# DUF3291 domain-containing protein: antibody Fv design notes

Target, DUF3291 domain-containing protein (bacterial): MPAIPWRTFGAPDPNGDFAALLSYLPLKSYWRVFPFFFYTAQVMKQLASARGLLGYALLARPLSKRFWTLSAWKNGEALRAFVQHPPHLRIMTALAPHMDKTKFIRWTVKGSQLPLQWDHALERFDGNHTTKDG

Starting antibody Fv, the first reference: VH: EVQLVESGGGLVQPGGSLRLSCAASGFTLSDYYIHWVRQAPGKGLEWVASIDPDDGWKSYADSVKGRFTISADTSKNTAYLQMNSLRAEDTAVYYCARSIQGLLETVLEYWGQGTLVTVSS VL: DIQMTQSPSSLSASVGDRVTITCRASQSISSWFAWYQQKPGKAPKLLIYSASILQSGVPSRFSGSRSGTDFTLTISSLQPEDFATYYCQQEDWDYPGKLTFGQGTKVEIK

In silico complex, binder last:
């Protein structure tokens, strides 16, 4: 399955605390897979200049219309600023009617735990959405 | 038209139990996260519990952990709040709410009208 | 848990006034914010999410902003239908779905 391996944008303090995010983005229709890749390219350009981004990776399973993003940020505010800024804001507005239920897993990591690993993140995805202490 | 209708409230003695229902219409329950928020008379809002009916993820406020259980029956398009070991401080109007799909944050877009639970001797 | 301190607890204002309500988070940076309006005997209604985005159908006289840990709801020109109680809500980054509401601000007619 296609993946974009972790891209690093900073050298975080190994003992510092940072915001980790796994996003699950399922599409309703195969007709939306090609536009989704096009939009992903625009989002990757925005990520390259995003303030507070420490790194990201992407995972695509187009045959099942399922897509994941994995990212680490200085804090949740940096992520919020990115999400609220075009083109990401415009793209998510356009995609929202064409998506099945999205899911977001958030946690805190030490700088020494970067880069984030897909197998570990996907275990959190399965664990967080089957059992969780709130 | 999206609607959430709470039912099952009433008067109960301390230590008693009630089961609240949140019947959803106009949308498929498993496509959204569902939440219970309560409001004591003359007081502010307090989050109680949340559920993802799709995969069974649940979260509870510390004040109700071990006493309340949130659940969903997707075949009936209905969420539930089982309240056990009720205390006077659980007296409130209980709202169910649906959050916005596709957001990172939890934001309560649609609310039901609420059902009153009174815990009194 | 993150504490939310909402101020003022109540205020009196006239139609046409500019009204400002503030919530302060006990911890900075990672919180997500929303604002709700509640009229007597009614369920709350979402006004603003992500600190500054208006929900569909909310009049443009409502706005939200952030400065550090201070989150502000502003009504630029108060209308008769705006007399209500307003609540802020935050969500901690580390505990998805765990919501904390401010104590509320009652906006009353002068």
């Amino acid at each position: 399955m296609p993946a974009i391996p972790w891209r690093t944008f900073g050298a975080p303090d190994p003992n510092g605390d940072f915001a980790a995010l796994l996003s699950y983005l399922p599409l309703k229709s195969y007709w939306r897979v090609f536009p989704f890749f096009f939009y992903t390219a625009q989002v990757m350009k925005q990520l390259a200049s995003a303030r507070g981004l420490l790194g990201y990776a992407l995972l695509a399973r187009p045959l099942s219309k399922r897509f994941w993003t994995l990212s680490a940020w200085k804090n949740g505010e940096a992520l919020r600023a990115f999400v609220q800024h075009p083109p990401h804001l415009r793209i998510m507005t356009a995609l929202a009617p064409h998506m099945d239920k999205t899911k977001f897993i958030r946690w805190t990591v030490k700088g020494s735990q970067l880069p984030l690993q897909w197998d570990h993140a996907l275990e959190r995805f399965d664990g967080n959405h089957t059992t969780k202490d709130g | 038209e999206v609607q959430l209708v709470e039912s099952g409230g009433g008067l109960v003695q301390p230590g008693g139990s009630l089961r609240l229902s949140c019947a959803a219409s106009g949308f498929t329950l498993s496509d959204y996260y569902i939440h219970w928020v309560r409001q004591a008379p003359g007081k502010g809002l307090e989050w109680v519990a949340s559920i993802d009916p799709d995969d069974g993820w649940k979260s509870y406020a510390d004040s109700v952990k071990g006493r309340f259980t949130i659940s969903a029956d997707t075949s009936k398009n209905t969420a539930y709040l089982q309240m056990n070991s009720l205390r006077a401080e659980d007296t409130a109007v209980y709202y169910c709410a649906r959050s916005i799909q596709g957001l990172l944050e939890t934001v309560l877009e649609y609310w039901g009208q609420g059902t009153l639970v009174t815990v009194s001797s | 848990d993150i504490q939310m301190t909402q101020s003022p607890s109540s205020l009196s204002a006239s139609v046409g006034d500019r009204v400002t309500i503030t919530c302060r988070a006990s911890q900075s940076i990672s919180s997500w914010f929303a604002w709700y309006q509640q009229k007597p005997g009614k369920a709350p209604k979402l006004l603003i999410y992500s600190a500054s985005i208006l929900q569909s159908g909310v009049p443009s006289r409502f706005s939200g902003s952030r400065s550090g840990t201070d989150f502000t709801l502003t009504i630029s020109s108060l209308q008769p239908e705006d007399f209500a109680t307003y609540y802020c809500q935050q969500e901690d980054w580390d505990y998805p779905g765990k919501l904390t509401f401010g104590q509320g601000t009652k906006v009353e007619i002068k």

Structures and effects on this page were all computed, each effect being read from a model's predicted interface, and no experiment has confirmed any of them. Binder residues carry the prefix H: or L: and are numbered sequentially along each chain as shown; residues without a prefix belong to the target.

## 1. H:D52->N, H:D55->N and H:L103->R

The first candidate changed two CDR-H2 aspartates and one CDR-H3 leucine. In the reference, H:D52 formed salt bridges with K101 and K103 and an H-bond to H129. H:D55 paired with K103 and both packed against and H-bonded to H129. H:L103 only grazed F104.

Predicted affinity fell sharply, and the reference stayed in place. The model no longer placed this candidate with confidence, so there were no new contacts to interpret. A likely reason is charge: asparagine is close to aspartate in size but neutral, so it cannot form a salt bridge with lysine. The added arginine may have contributed too, and the three mutations were not separated.

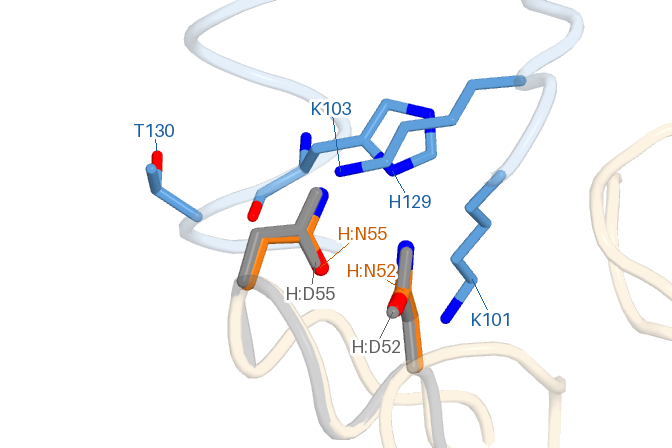
Close-up of H:D52->N and H:D55->N laid onto the earlier design's pose, with the old side chains in gray, the new ones in orange and target residues K101, K103, H129 and T130 in blue. In every panel, a dashed line is a polar contact in that particular model; the discussion ignores those that don't recur across predictions.

## 2. L:D94->E

This candidate made a single mutation in CDR-L3, where L:D94 H-bonded to T108. Glutamate keeps the acidic group and adds one carbon of length.

Predicted affinity held level, so the reference was kept. L:E94 still H-bonded to T108 and also packed against it, while the backbone of neighboring L:W93 gained an H-bond to R106. The shared acidic group probably explains why so little changed.

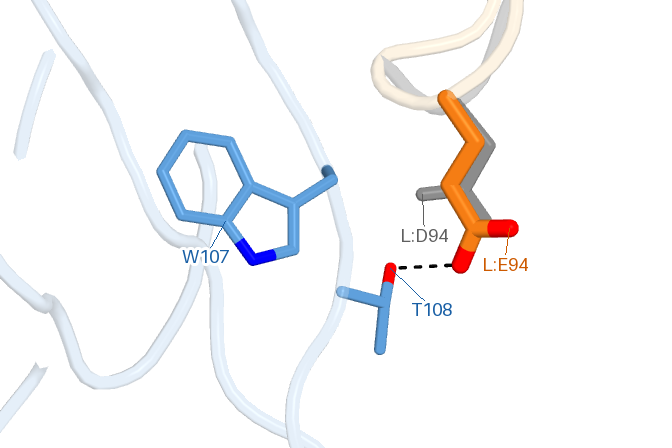
Close-up of L:D94->E with target residues W107 and T108.

## 3. H:D55->L and L:W93->Q

One mutation fell in each chain. H:D55 held K103 through a salt bridge and contacted H129. L:W93, in CDR-L3, had the broadest contact surface of the light chain, covering A19, A20, L21, G76, L79 and R106.

The candidate's predicted affinity was far lower than the reference's, which therefore stood. Again the model gave no trustworthy placement, leaving the new side chains' contacts unknown. Leucine cannot pair with a lysine, and glutamine is smaller than tryptophan and not aromatic, so either loss could plausibly have hurt. The pair did not show which mattered more.

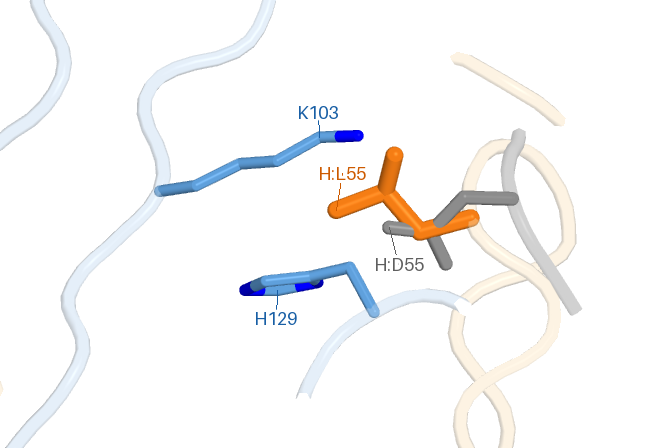
Close-up of H:D55->L laid onto the earlier design's pose, with target residues K103 and H129.

## 4. H:W57->S, H:Q101->E and L:I53->T

Three loops changed together. H:W57 in CDR-H2 packed on N128 and H129. H:Q101 in CDR-H3 H-bonded through its side chain to the backbone of D100 and packed on K101. L:I53 in CDR-L2 had no steady contact with the target.

Predicted affinity dropped, and the reference remained. H:S57 touched nothing consistently, H:E101 made only faint contact with K101 and T102, and L:T53 just reached Q84. The salt bridge from H:D54 to K103 and the backbone H-bond from H:G102 to T102 also disappeared. Serine is probably too small to replace tryptophan's packing, although the share owed to each mutation stayed open.

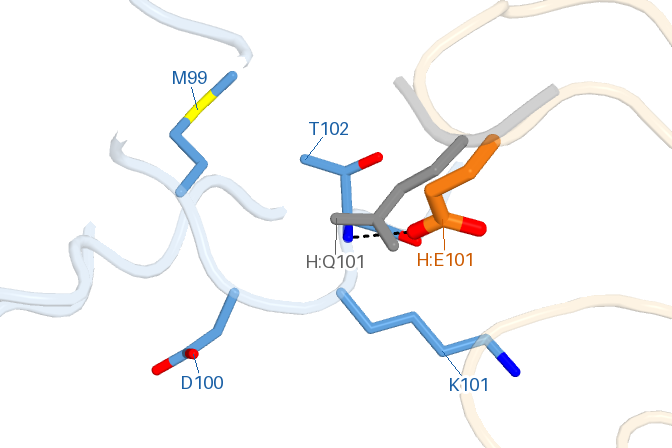
Close-up of H:Q101->E with target residues M99, D100, K101 and T102.

## 5. H:D55->E and L:P96->S

H:D55 was tested again, this time with its negative charge retained. In the reference it paired with K103 and contacted H129. The second mutation replaced L:P96, a CDR-L3 residue that packed on R106.

There was no real difference in predicted affinity, and the reference did not change. H:E55 kept the salt bridge with K103 and the packing on H129, but not the H-bond to H129. L:S96 lost steady contact, while nearby L:W93, L:D94 and L:Y95 gained contacts with W107, the backbone of T108 and I105, respectively. Keeping an acid opposite K103 may have helped this candidate hold its level.

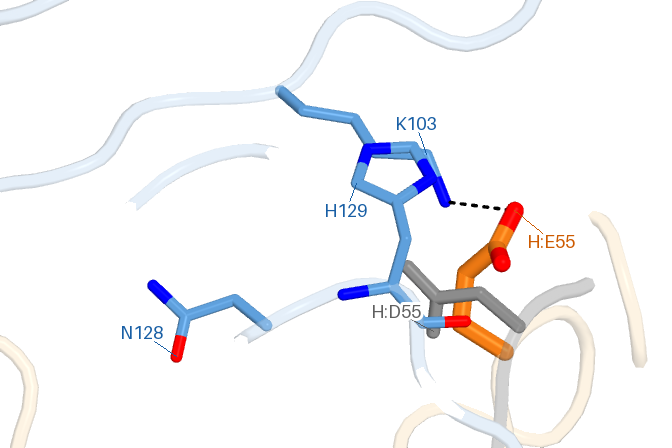
Close-up of H:D55->E with target residues K103, N128 and H129.

## 6. H:Y33->D and H:D52->L

This candidate introduced an acid at one heavy-chain position and removed one at another. H:Y33 in CDR-H1 packed on K101. H:D52 bridged K101 and K103 and H-bonded to H129.

Its predicted affinity was lower than the reference's, which was retained. H:D33 did form a salt bridge with K101, but H:L52 hardly met that lysine, and H:D54 lost its salt bridge with K103. Leucine's uncharged side chain probably could not replace an acid between two lysines, and the new charge at position 33 did not make up the difference.

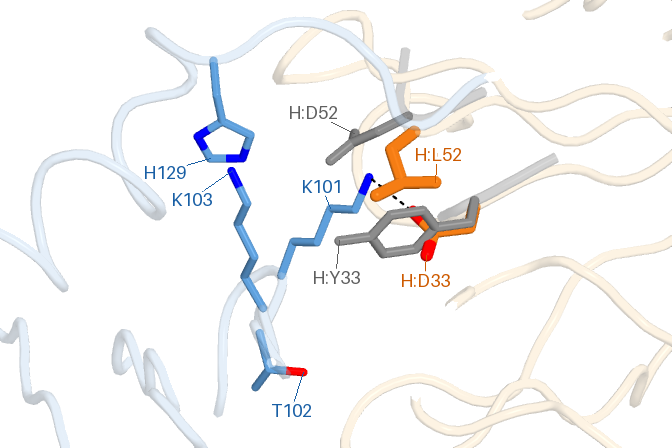
Close-up of H:Y33->D and H:D52->L with target residues K101, T102, K103 and H129.

## 7. H:L104->P and L:W32->F

H:L104, in CDR-H3, packed into a nonpolar patch made by L21, L79, V83 and F104. L:W32, in CDR-L1, packed on R80. The candidate put proline at the first position and a smaller aromatic ring at the second.

Predicted affinity rose, and this candidate became the new reference. H:P104 kept only F104 from the old patch but gained a backbone H-bond to R106. L:F32 packed on R106 instead of R80. H:Q101 exchanged its H-bond to the backbone of D100 for H-bonds to T102, and the backbone of L:D92 gained one to R106. The added polar contacts may have outweighed the lost packing, but the two mutations were not tested apart.

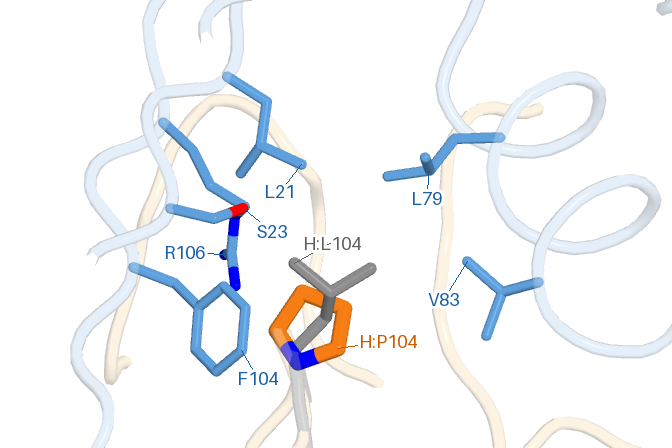
Close-up of H:L104->P with target residues L21, S23, L79, V83, F104 and R106.

## 8. L:S30->A and L:Y95->F

Each of these mutations removed a hydroxyl group from the light chain. The side chain of L:S30 in CDR-L1 H-bonded to the backbone of G76, while L:Y95 in CDR-L3 only brushed R106.

Predicted affinity was essentially unchanged, so the reference from candidate 7 was carried on. Alanine could not make the H-bond and came only lightly against N75 and G76. L:F95 met R106 as faintly as tyrosine had. L:I29 began packing on D17, and L:W93 lost its contact with G76. The serine H-bond was perhaps a minor contributor, or its loss was offset elsewhere.

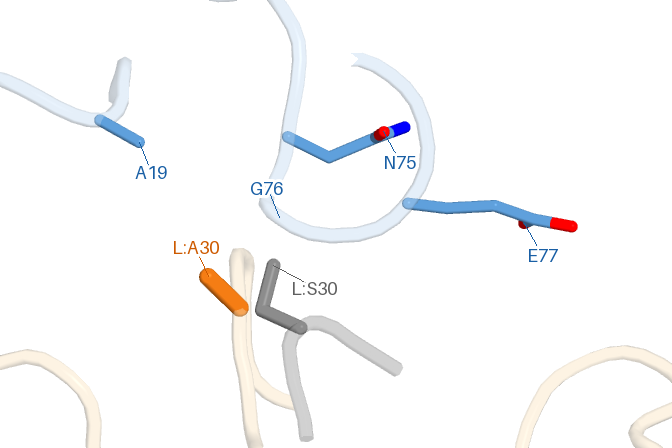
Close-up of L:S30->A with target residues A19, N75, G76 and E77.

## 9. H:P104->M and L:W93->M

Both mutations introduced methionine, a flexible nonpolar residue. H:P104 packed on F104 and used its backbone to H-bond R106. L:W93 still covered its broad patch, now including W107, and its side chain H-bonded to the backbone of W107.

Predicted affinity stayed about where it was, and the reference was unchanged. The binder's pose shifted. H:M104 packed on L21, V83, F104 and R106, while L:M93 kept G76, L79 and R106, added R80 and made a backbone H-bond to R106. H:D55 lost its H-bond to H129. Methionine's nonpolar bulk may have preserved enough packing, though the shift makes a residue-by-residue account unsafe.

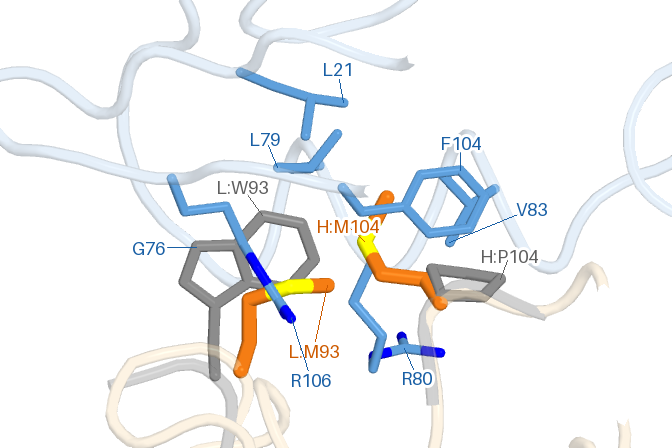
Close-up of H:P104->M and L:W93->M, with the old binder laid onto the new pose and target residues L21, G76, L79, R80, V83, F104 and R106.

## 10. H:P104->L and L:G97->F

This candidate restored the starting leucine at H:104 in the new background. The proline there packed on F104 and had a backbone H-bond to R106. L:G97 made no steady contact with the target.

Predicted affinity barely moved, and the reference was kept. H:L104 packed on L21, L79 and F104 and retained the backbone H-bond to R106. L:F97 still had no steady contact. Both leucine and proline are nonpolar, which may be what this spot requires. Proline was therefore not clearly the source of the rise in candidate 7, although L:G97->F clouds the comparison.

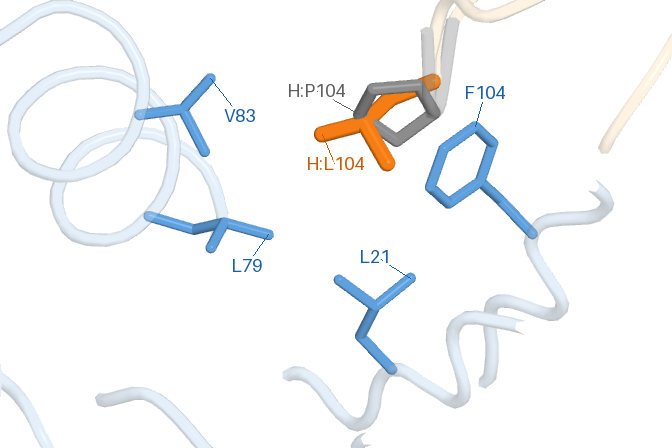
Close-up of H:P104->L with target residues L21, L79, V83 and F104.

## 11. H:E105->A and L:I53->H

H:E105, near the tip of CDR-H3, barely met R106. L:I53 now packed on Q84.

Predicted affinity declined, leaving the reference as it was. H:A105 had no steady contact, and L:H53 packed on T93 in a shifted pose. H:Y32 lost its backbone H-bond to K101, and H:D54 lost both its packing on K101 and its salt bridge with K103. Losing that charge pairing is a plausible reason for the decline, but the contacts do not show which mutation caused the shift.

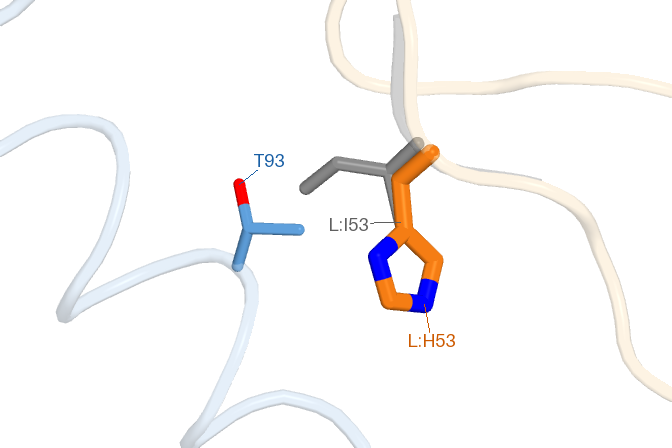
Close-up of L:I53->H, with the old binder laid onto the new pose and target residue T93.

## 12. L:S30->D

L:S30 was mutated alone, from a small polar residue to an acidic one. Its side chain H-bonded to the backbone of G76.

Predicted affinity was nearly identical, and the reference stood. L:D30 kept that H-bond and also packed on N75 and G76. Aspartate can accept an H-bond much as serine can, which may be why the substitution was tolerated.

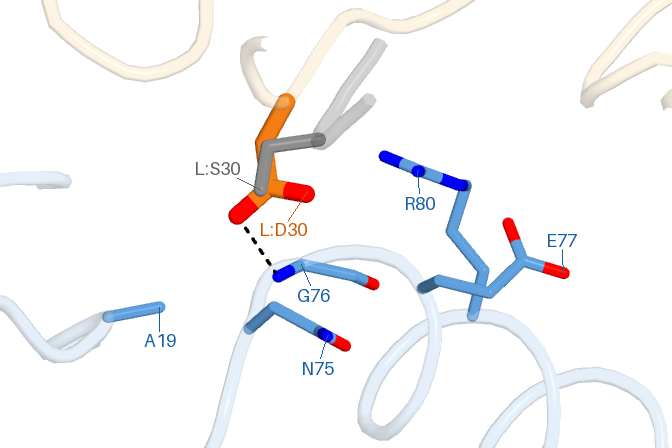
Close-up of L:S30->D with target residues A19, N75, G76, E77 and R80.

## 13. H:D31->N and L:I53->T

H:D31 in CDR-H1 only skimmed K101, and L:I53 packed on Q84. The candidate neutralized the first and made the second smaller and more polar.

No meaningful change in predicted affinity followed, so the reference was retained. H:N31 touched K101 as lightly as before, and L:T53 exchanged packing on Q84 for an H-bond to it. With so little contact at H:31, its charge probably counted for little there.

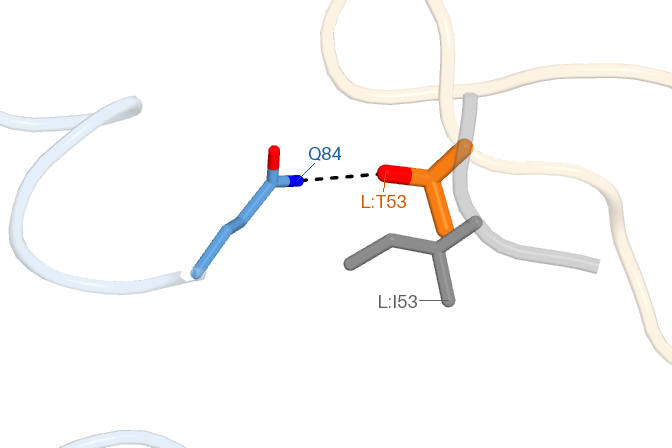
Close-up of L:I53->T with target residue Q84.

## 14. H:D54->N, H:E105->Q and L:I53->E

H:D54 in CDR-H2 packed on K101 and formed a salt bridge with K103. H:E105 barely reached R106, and L:I53 packed on Q84.

Predicted affinity came out lower than the reference's, which was kept. H:N54 hardly touched K101 and no longer paired with K103. H:Q105 remained at the margin, L:E53 still packed on Q84, and L:F32 gained packing on R80. The neutral asparagine's inability to form a salt bridge is the most visible likely cause, though three mutations were made together.

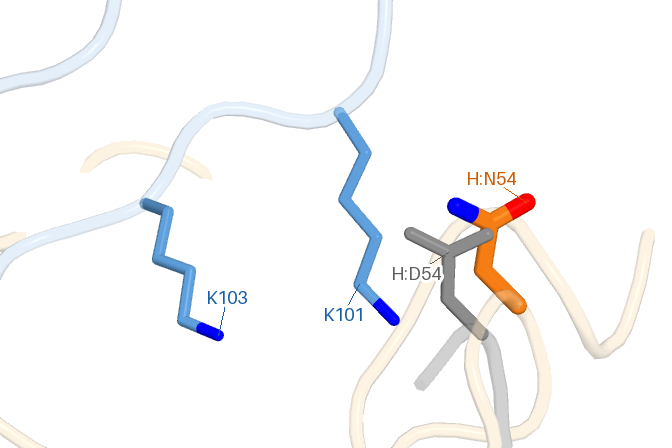
Close-up of H:D54->N with target residues K101 and K103.

## 15. L:S30->D, L:E91->D and L:P96->Q

L:S30->D returned alongside two CDR-L3 mutations. L:S30 H-bonded to the backbone of G76, L:E91 formed a salt bridge with R106, and L:P96 packed on R106.

Predicted affinity climbed, and this candidate became the reference. L:D30 H-bonded to the backbones of G76 and E77 and formed a salt bridge with R80. The shorter L:D91 kept its salt bridge with R106. L:Q96 H-bonded to the backbones of F104 and R106 and packed on I105 and R106. Glutamine's polar side chain probably helped by adding H-bonds that proline's cannot make. Since L:S30->D alone had changed little, the rise likely depended on the other mutations or on the combination.

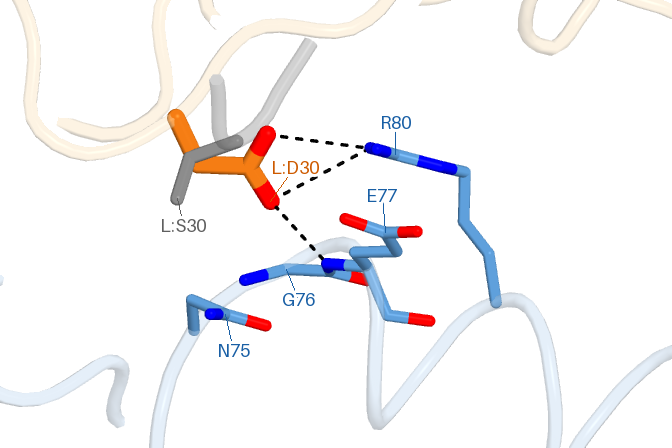
Close-up of L:S30->D with target residues N75, G76, E77 and R80.

## 16. L:D92->P

L:D92, in CDR-L3, used its backbone to H-bond R106. This single mutation replaced its acidic side chain with proline's ring.

Predicted affinity increased again, and the candidate became the reference. L:P92 kept the same backbone H-bond. L:D30 gained packing on N75, while L:I29 lost its contacts with D17, F18 and T108. These contacts do not explain the rise. Proline's restricted backbone may have steadied the loop, but that is only an inference.

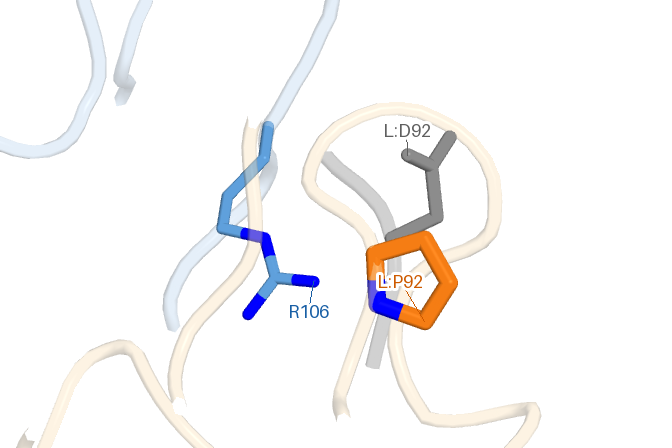
Close-up of L:D92->P with target residue R106.

## Final design

The best design was candidate 16, with a predicted affinity far above that of the starting antibody. It combined H:L104->P, L:W32->F, L:S30->D, L:E91->D, L:P96->Q and L:D92->P.

Final antibody Fv: VH: EVQLVESGGGLVQPGGSLRLSCAASGFTLSDYYIHWVRQAPGKGLEWVASIDPDDGWKSYADSVKGRFTISADTSKNTAYLQMNSLRAEDTAVYYCARSIQGLPETVLEYWGQGTLVTVSS VL: DIQMTQSPSSLSASVGDRVTITCRASQSIDSFFAWYQQKPGKAPKLLIYSASILQSGVPSRFSGSRSGTDFTLTISSLQPEDFATYYCQQDPWDYQGKLTFGQGTKVEIK

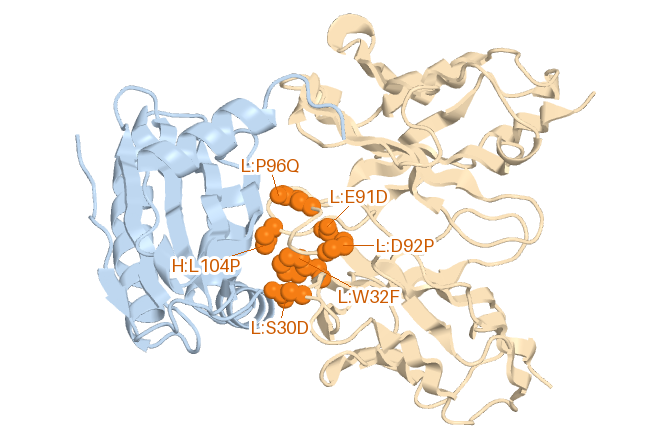
The whole final complex, with the target in pale blue, the binder in pale orange and the side chains that differ from the start shown as orange spheres.

## What this target wants from a binder

The predictions favored acidic side chains in CDR-H2 facing K101 and K103. Candidates that neutralized or replaced H:D52, H:D54 or H:D55 all fell, though always alongside other mutations, whereas H:D55->E kept its charge and held level. An acid at L:91 likewise kept its pairing with R106 as either glutamate or aspartate.

The patch around L21, L79 and F104 suited nonpolar residues at H:104, where leucine, methionine and proline all served. Large nonpolar side chains also looked suitable at L:93: tryptophan and methionine held up, while glutamine appeared in a candidate that fell sharply. H:W57 is best left in place, since the candidate with serine there dropped, again in company.

Near R106, the predictions favored proline at L:92, the clearest single gain, and glutamine at L:96 as part of a successful combination. L:30 tolerated serine, alanine and aspartate, and L:53 accepted threonine in one pairing, so neither seems to carry the interface alone. The main things to avoid are losing negative charge opposite the lysines and trading broad packing for small or polar side chains.